The target was the phage head-tail adaptor from Butyricicoccus.

Target sequence: MRFVDLTLVSKPNTEGKLDADGYPIPDETSTEVYAEMGEVKRLEFYEALRAGTRLSCVFRVRVPDYAGQTIVELDNKRYKVERAYSKDGEWMELNCSELPTAKGGVTDAKS

Starting minibinder: NNLTEAEYALIDYILDQLEEIYEELGVYGPVSYDNFMYMAELLKQGYSKEEAREMTKEAIRAAQ

Co-folded model of the target and the binder:
């Protein structure tokens, strides 16, 4: 069982808008939450490679900490939330897929 | 398409190295597809196992 500080990323629909002080509203907001990281088995890795698909992984966060974010980040790596589900009402299970890292252009990558 | 025994052995080798590298660097996430493919490509290009491992470790360290 491994616990991590997971970043939940929101992309509000506010492009081009300004806040009350005249500053641009960020196109992303984030919060750091306590998470349990699900273990990825090698069989799942083999299956993903055979299918040519990016590896799926699981994070579990507290239900009050989750606000429906569609992107999460760990170790400067981003994952897309494919499904969010809570069986017990206390923990939200996030089934995620790895997002590609931009090649050759670190300046195009924003965390 | 089924993987050959040689392909499984290569995949296992790369995964073993990445797990060690992650522990050495304090990386907590699961082994990433991008890091796997980076090392796999280096080996395919003919780098030695030692060279590919060190190049991969440096690439992962730089991305932290």

Every structure and binding outcome here was a computed prediction, not a measurement.

## Mutant 1

The starting binder was our first template, the best design so far. Its last residue, Q64, made a backbone hydrogen bond with target N76. For Q64T, the predicted call was no real difference. Threonine kept that bond, which probably depended little on the side chain. The template stayed.

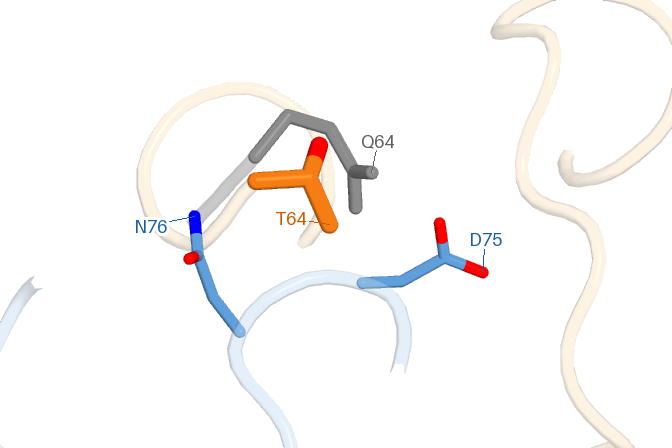
Q64T near target D75 and N76, with the old side chain gray, the new one orange and target residues blue. Here and below, any dashes link polar atoms that lie close in one sampled model; the text counts only contacts that most of the models share.

## Mutant 2

Next came L3F, Y28E and N35D. Binder L3 had only grazed target Y46 and R50, Y28 had touched R2 and made a backbone hydrogen bond with D75, and N35 had no stable partner. When we put these in, predicted affinity rose sharply.

Binder F3 lay against target Y46, L49 and R50. E28 touched V4 and made backbone bonds with R2 and D75, while D35 formed a salt bridge with K77. A larger hydrophobic surface and a new charge pair may both have helped. This became the template.

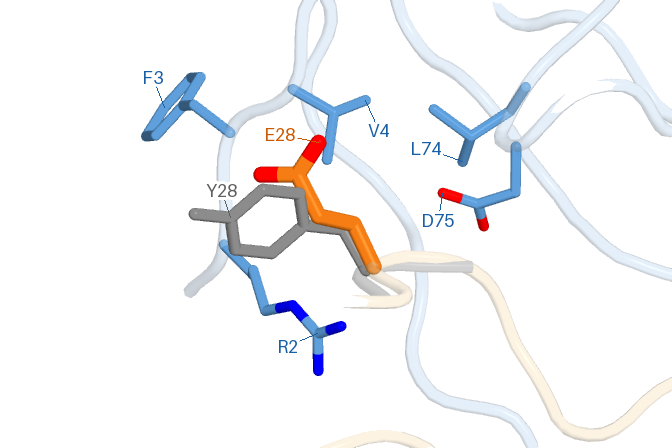
Y28E among target R2, V4, L74 and D75.

## Mutant 3

This one combined Y33F, D35N and F36Y. Binder Y33 had contacted target L49, R54 and E98, D35 had paired with K77, and F36 had rested against F45 and L49. Incorporating the three greatly reduced predicted affinity. Both new rings touched target F45 and L49, but the salt bridge vanished and the binder shifted. The missing charge was one plausible cause.

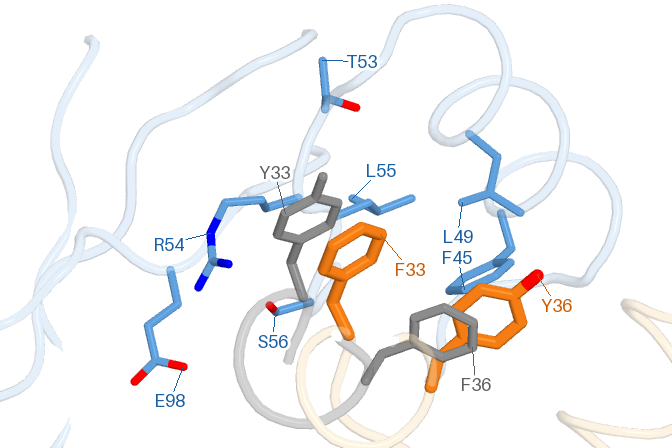
Y33F and F36Y near target F45, L49, R54 and E98.

## Mutant 4

E28Y and G29E changed neighboring loop residues. Both had made backbone bonds with target D75, and E28 had also reached R2 and V4. When we introduced the pair, what we saw was much looser predicted binding. E29 gained a salt bridge with target K77, but Y28 merely brushed R2 and the backbone bonds disappeared. Apparently the new charge pair could not replace a well-seated loop.

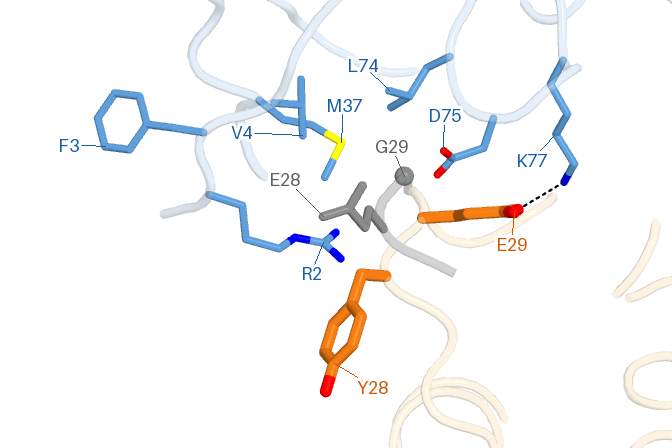
E28Y and G29E near target R2, V4, D75 and K77.

## Mutant 5

D34E and D35E lengthened two acids in the binder's second helix. D34 had paired with target R54 and hydrogen-bonded to T101, and D35 had paired with K77. With these substitutions, the modeled hold loosened greatly. No reliable bound arrangement emerged. The charges were unchanged, so side-chain length probably mattered at one or both sites.

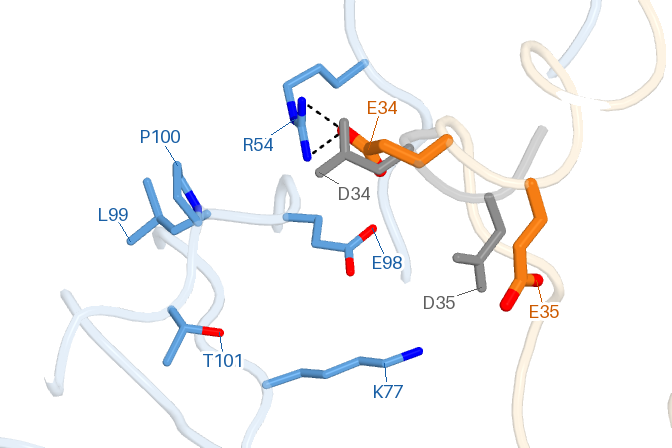
D34E and D35E near target R54, K77, E98 and T101.

## Mutant 6

Here we had N1S, E7Q and D35M. Binder N1 had skimmed target R50, E7 had no lasting contact, and D35 had paired with K77. The predicted call was far worse. S1 and Q7 behaved like their predecessors, but M35 found no partner and the binder shifted, again suggesting a role for the acid.

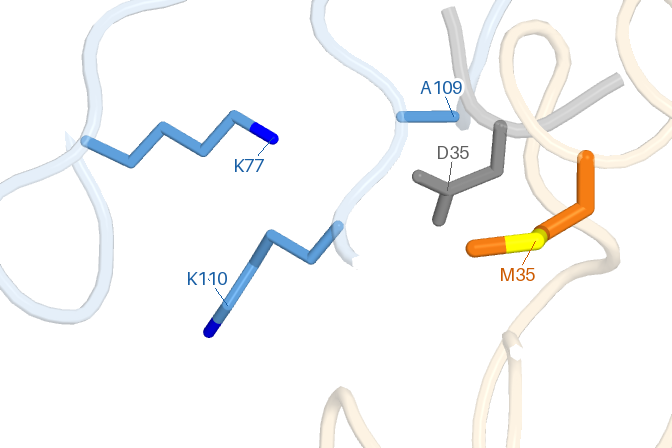
D35M with target K77, A109 and K110.

## Mutant 7

N1D placed an acid at the binder's N-terminus, where asparagine had only grazed target R50. When we put it in, predicted affinity held roughly level. Aspartate was just as peripheral and formed no salt bridge, so a nearby opposite charge seemed insufficient. We kept the template.

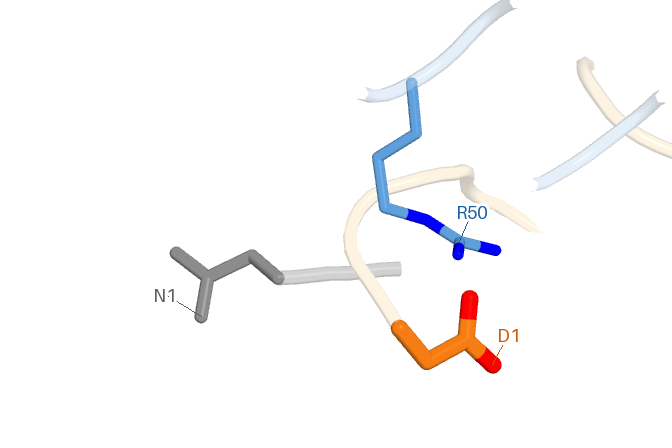
N1D near target R50, with the old binder overlaid on the new pose.

## Mutant 8

Y22P and F36V came together. Binder Y22 had hydrogen-bonded to target K77, and F36 had covered F45 and L49. Incorporating them cut predicted affinity steeply, and the binder could not be placed reliably. Proline may have disrupted the first helix, and valine may have been too small for the hydrophobic patch.

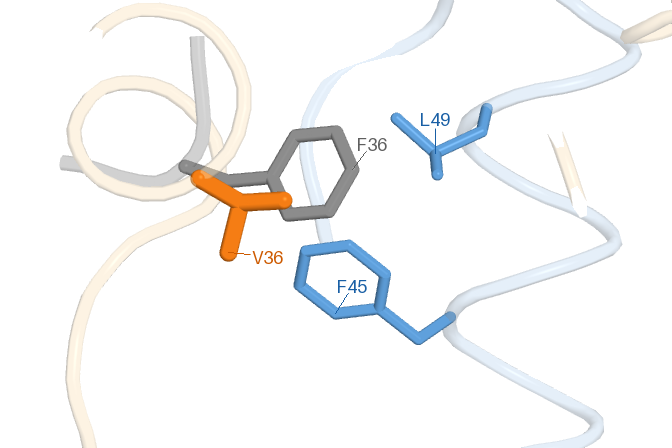
F36V near target F45 and L49, overlaid on the template's pose.

## Mutant 9

E28K and S32E both altered loop charges. Binder E28 had contacted target R2, V4 and D75, while S32 had touched K77 and hydrogen-bonded to E98. When we introduced both, we saw far looser predicted binding, with no trustworthy complex. Glutamate at 32 might have crowded or repelled target E98, though this mutant could not separate the two changes.

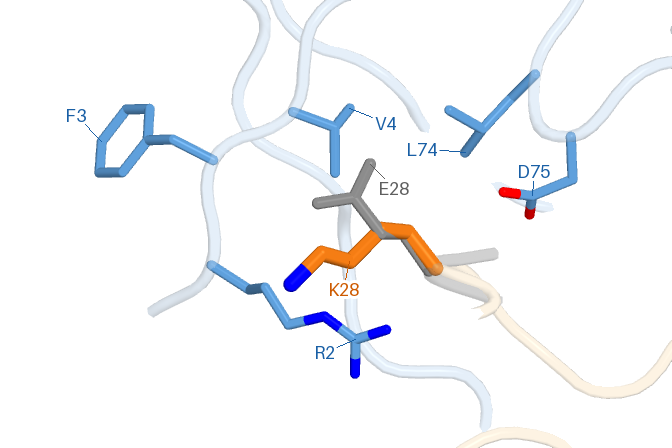
E28K near target R2, V4 and D75, overlaid on the template's pose.

## Mutant 10

This mutant carried F3L and Y22M. Binder F3 had lain against target Y46, L49 and R50, and Y22 had bonded to K77. With both replaced, the predicted hold loosened markedly and the binder's placement became uncertain. Losing the ring at 3, the hydroxyl at 22, or both could have been responsible.

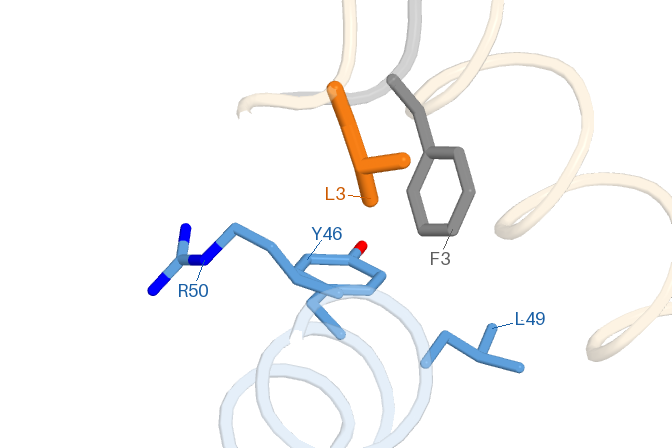
F3L near target Y46, L49 and R50.

## Mutant 11

F36L came alone, replacing the binder ring that spanned target F45 and L49. The predicted call was much worse. Leucine reached L49 but not F45, and the salt bridge from binder D35 to target K77 also disappeared. Hydrophobicity alone seemed inadequate here: the site appeared to suit phenylalanine's broad, flat ring.

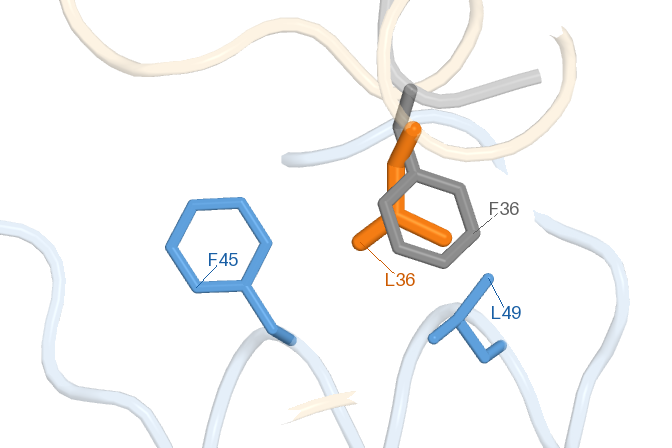
F36L beside target F45 and L49.

## Mutant 12

D35S changed only the binder acid that paired with target K77. When we put it in, predicted affinity fell a long way. Serine made no stable contact and the binder shifted, losing contacts from Y22 to target K77, V27 to D75 and E28 to V4. The same had happened in the mutants carrying N35 and M35, suggesting that aspartate helped hold this whole region in place.

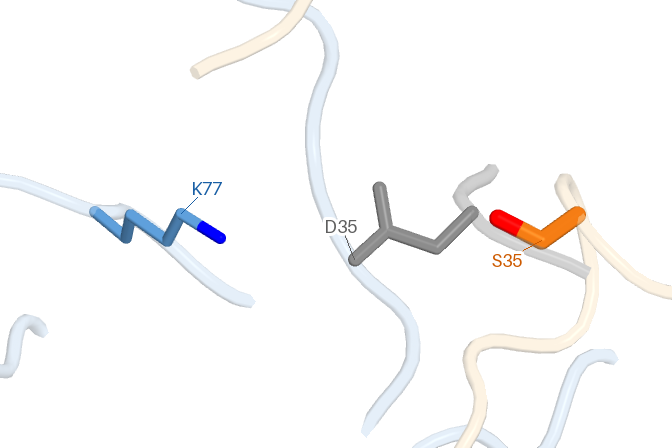
D35S near target K77.

## Mutant 13

E28R reversed a binder charge. Glutamate had touched target V4 and made backbone bonds with R2 and D75, despite sharing D75's negative charge. Incorporating arginine did not appreciably alter predicted affinity.

It kept those contacts, reached L74 and formed a salt bridge with D75, but binder V27 and G29 lost their own contacts with D75. Gains and losses may have canceled. The template stayed, and this result made S32E the likelier culprit in mutant 9.

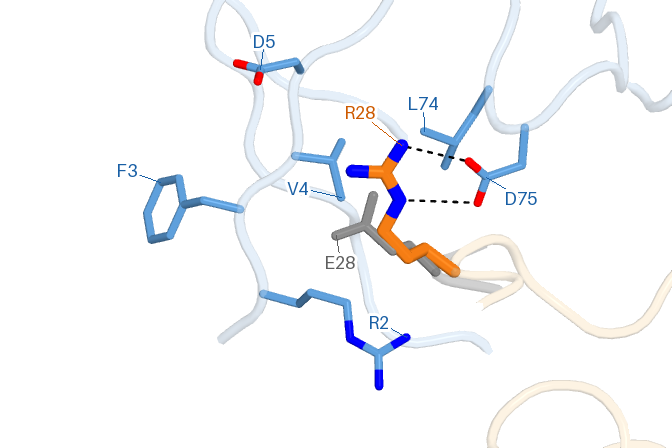
E28R among target R2, V4, L74 and D75.

## Mutant 14

Next were Y33I and M55I. Binder Y33 had leaned on target L49 and R54 and made a backbone bond with E98, while M55, in the third helix, had no stable target contact. When we introduced them, we saw tighter predicted binding.

I33 kept the backbone bond and nestled against target F45, L49 and E98, and binder D34 no longer sat close to the like-charged E98. A compact, branched side chain may have fitted better, although I55, still away from the target, could have contributed through the fold. This became the template.

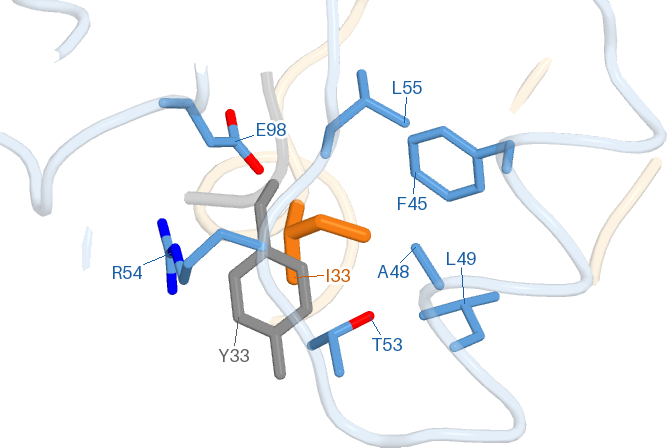
Y33I among target F45, L49, R54 and E98.

## Mutant 15

G29S added a small side chain where binder glycine had offered only a backbone bond to target D75. With serine, the modeled hold tightened. S29 kept that bond, touched L74 and D75, and hydrogen-bonded to K77, which binder Y22 released. A small polar group seemed to add contacts without unseating the loop. We carried this forward as the template.

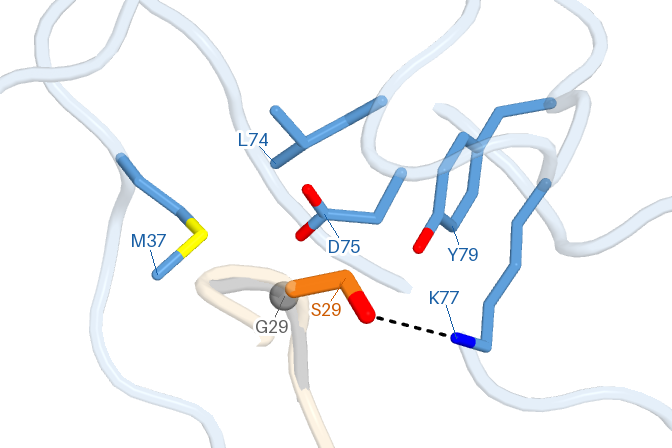
G29S near target L74, D75 and K77.

## Mutant 16

F3Y, Y8E and I11V all faced the target's helix. Binder F3 had touched L49 and R50, Y8 had touched Y46 and bonded to R50, and I11 had contacted Y46 and L49. The predicted call was far worse, with no dependable bound structure. Together they probably weakened the hydrophobic cover over this helix.

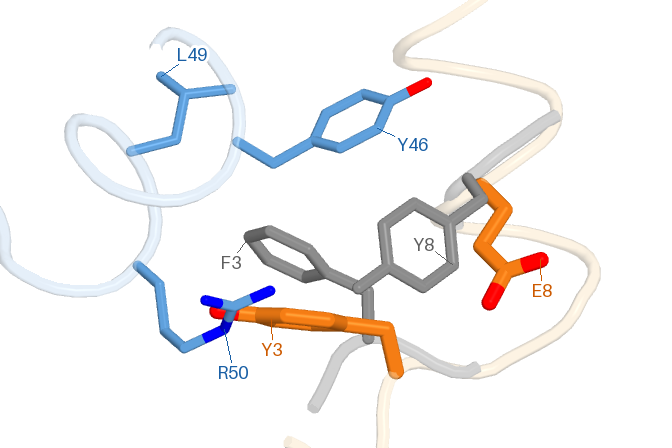
F3Y and Y8E near target Y46, L49 and R50, overlaid on the template's pose.

## Mutant 17

S32K replaced a small binder residue that rested against target K77. When we put lysine there, predicted affinity dropped sharply and no convincing complex emerged. Repulsion from K77 was possible, but the mutant with glutamate here had also fared badly, so limited room could explain both.

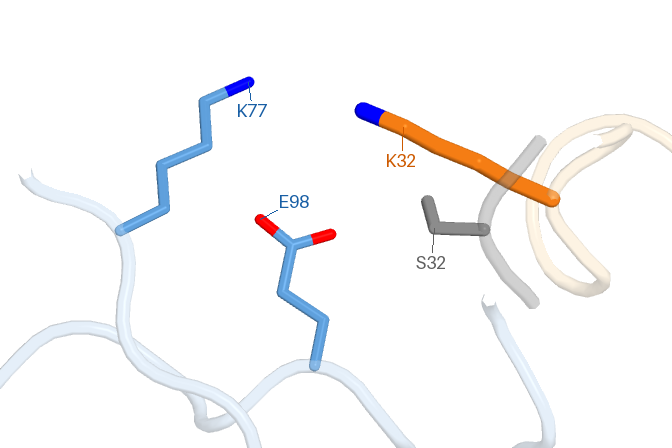
S32K near target K77 and E98.

## Mutant 18

This mutant combined F3L, P30L and Q64A. Binder F3 had contacted target L49 and R50, P30 had sat against M37 and V40, and Q64 had made a backbone bond with N76. Incorporating them greatly reduced predicted affinity and left the binding mode unresolved. Since position 64 had tolerated threonine, losing the aromatic ring or the loop-stiffening proline seemed the likelier cause.

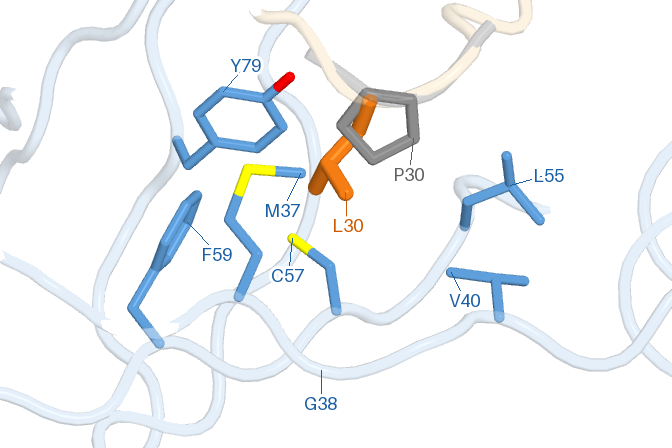
P30L among target M37, V40, L55 and Y79.

## What the predictions favored

The best design was mutant 15, predicted to bind far better than the starting binder. It carried L3F, Y28E, G29S, Y33I, N35D and M55I.

Final sequence: NNFTEAEYALIDYILDQLEEIYEELGVESPVSIDDFMYMAELLKQGYSKEEAREITKEAIRAAQ

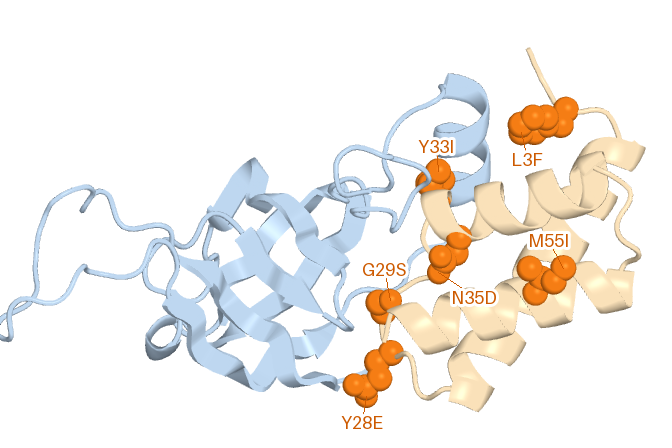
The final complex, with the target pale blue, the binder pale orange and side chains that differ from the start as orange spheres.

The predictions favored hydrophobic cover over target F45, Y46 and L49, supplied by binder F3, Y8, I11, L15, I33 and F36. The clearest single case was phenylalanine at 36.

Around that patch, they favored acids facing the target's basic residues. Binder D12, D16 and E19 paired with R42, though none was varied, and D34 paired with R54. Aspartate at 35 was strongly preferred when tested, although its salt bridge with K77 was not among the final model's stable contacts.

In the binder's loop, they favored backbone bonds to target R2 and D75, with small serines at 29 and 32 beside K77. Position 28 accepted glutamate or arginine, and the chain ends tolerated modest changes. The things to avoid were trimming the hydrophobic side chains over the target's helix, neutralizing D35, lengthening both acids at 34 and 35, and placing a long charged residue at 32.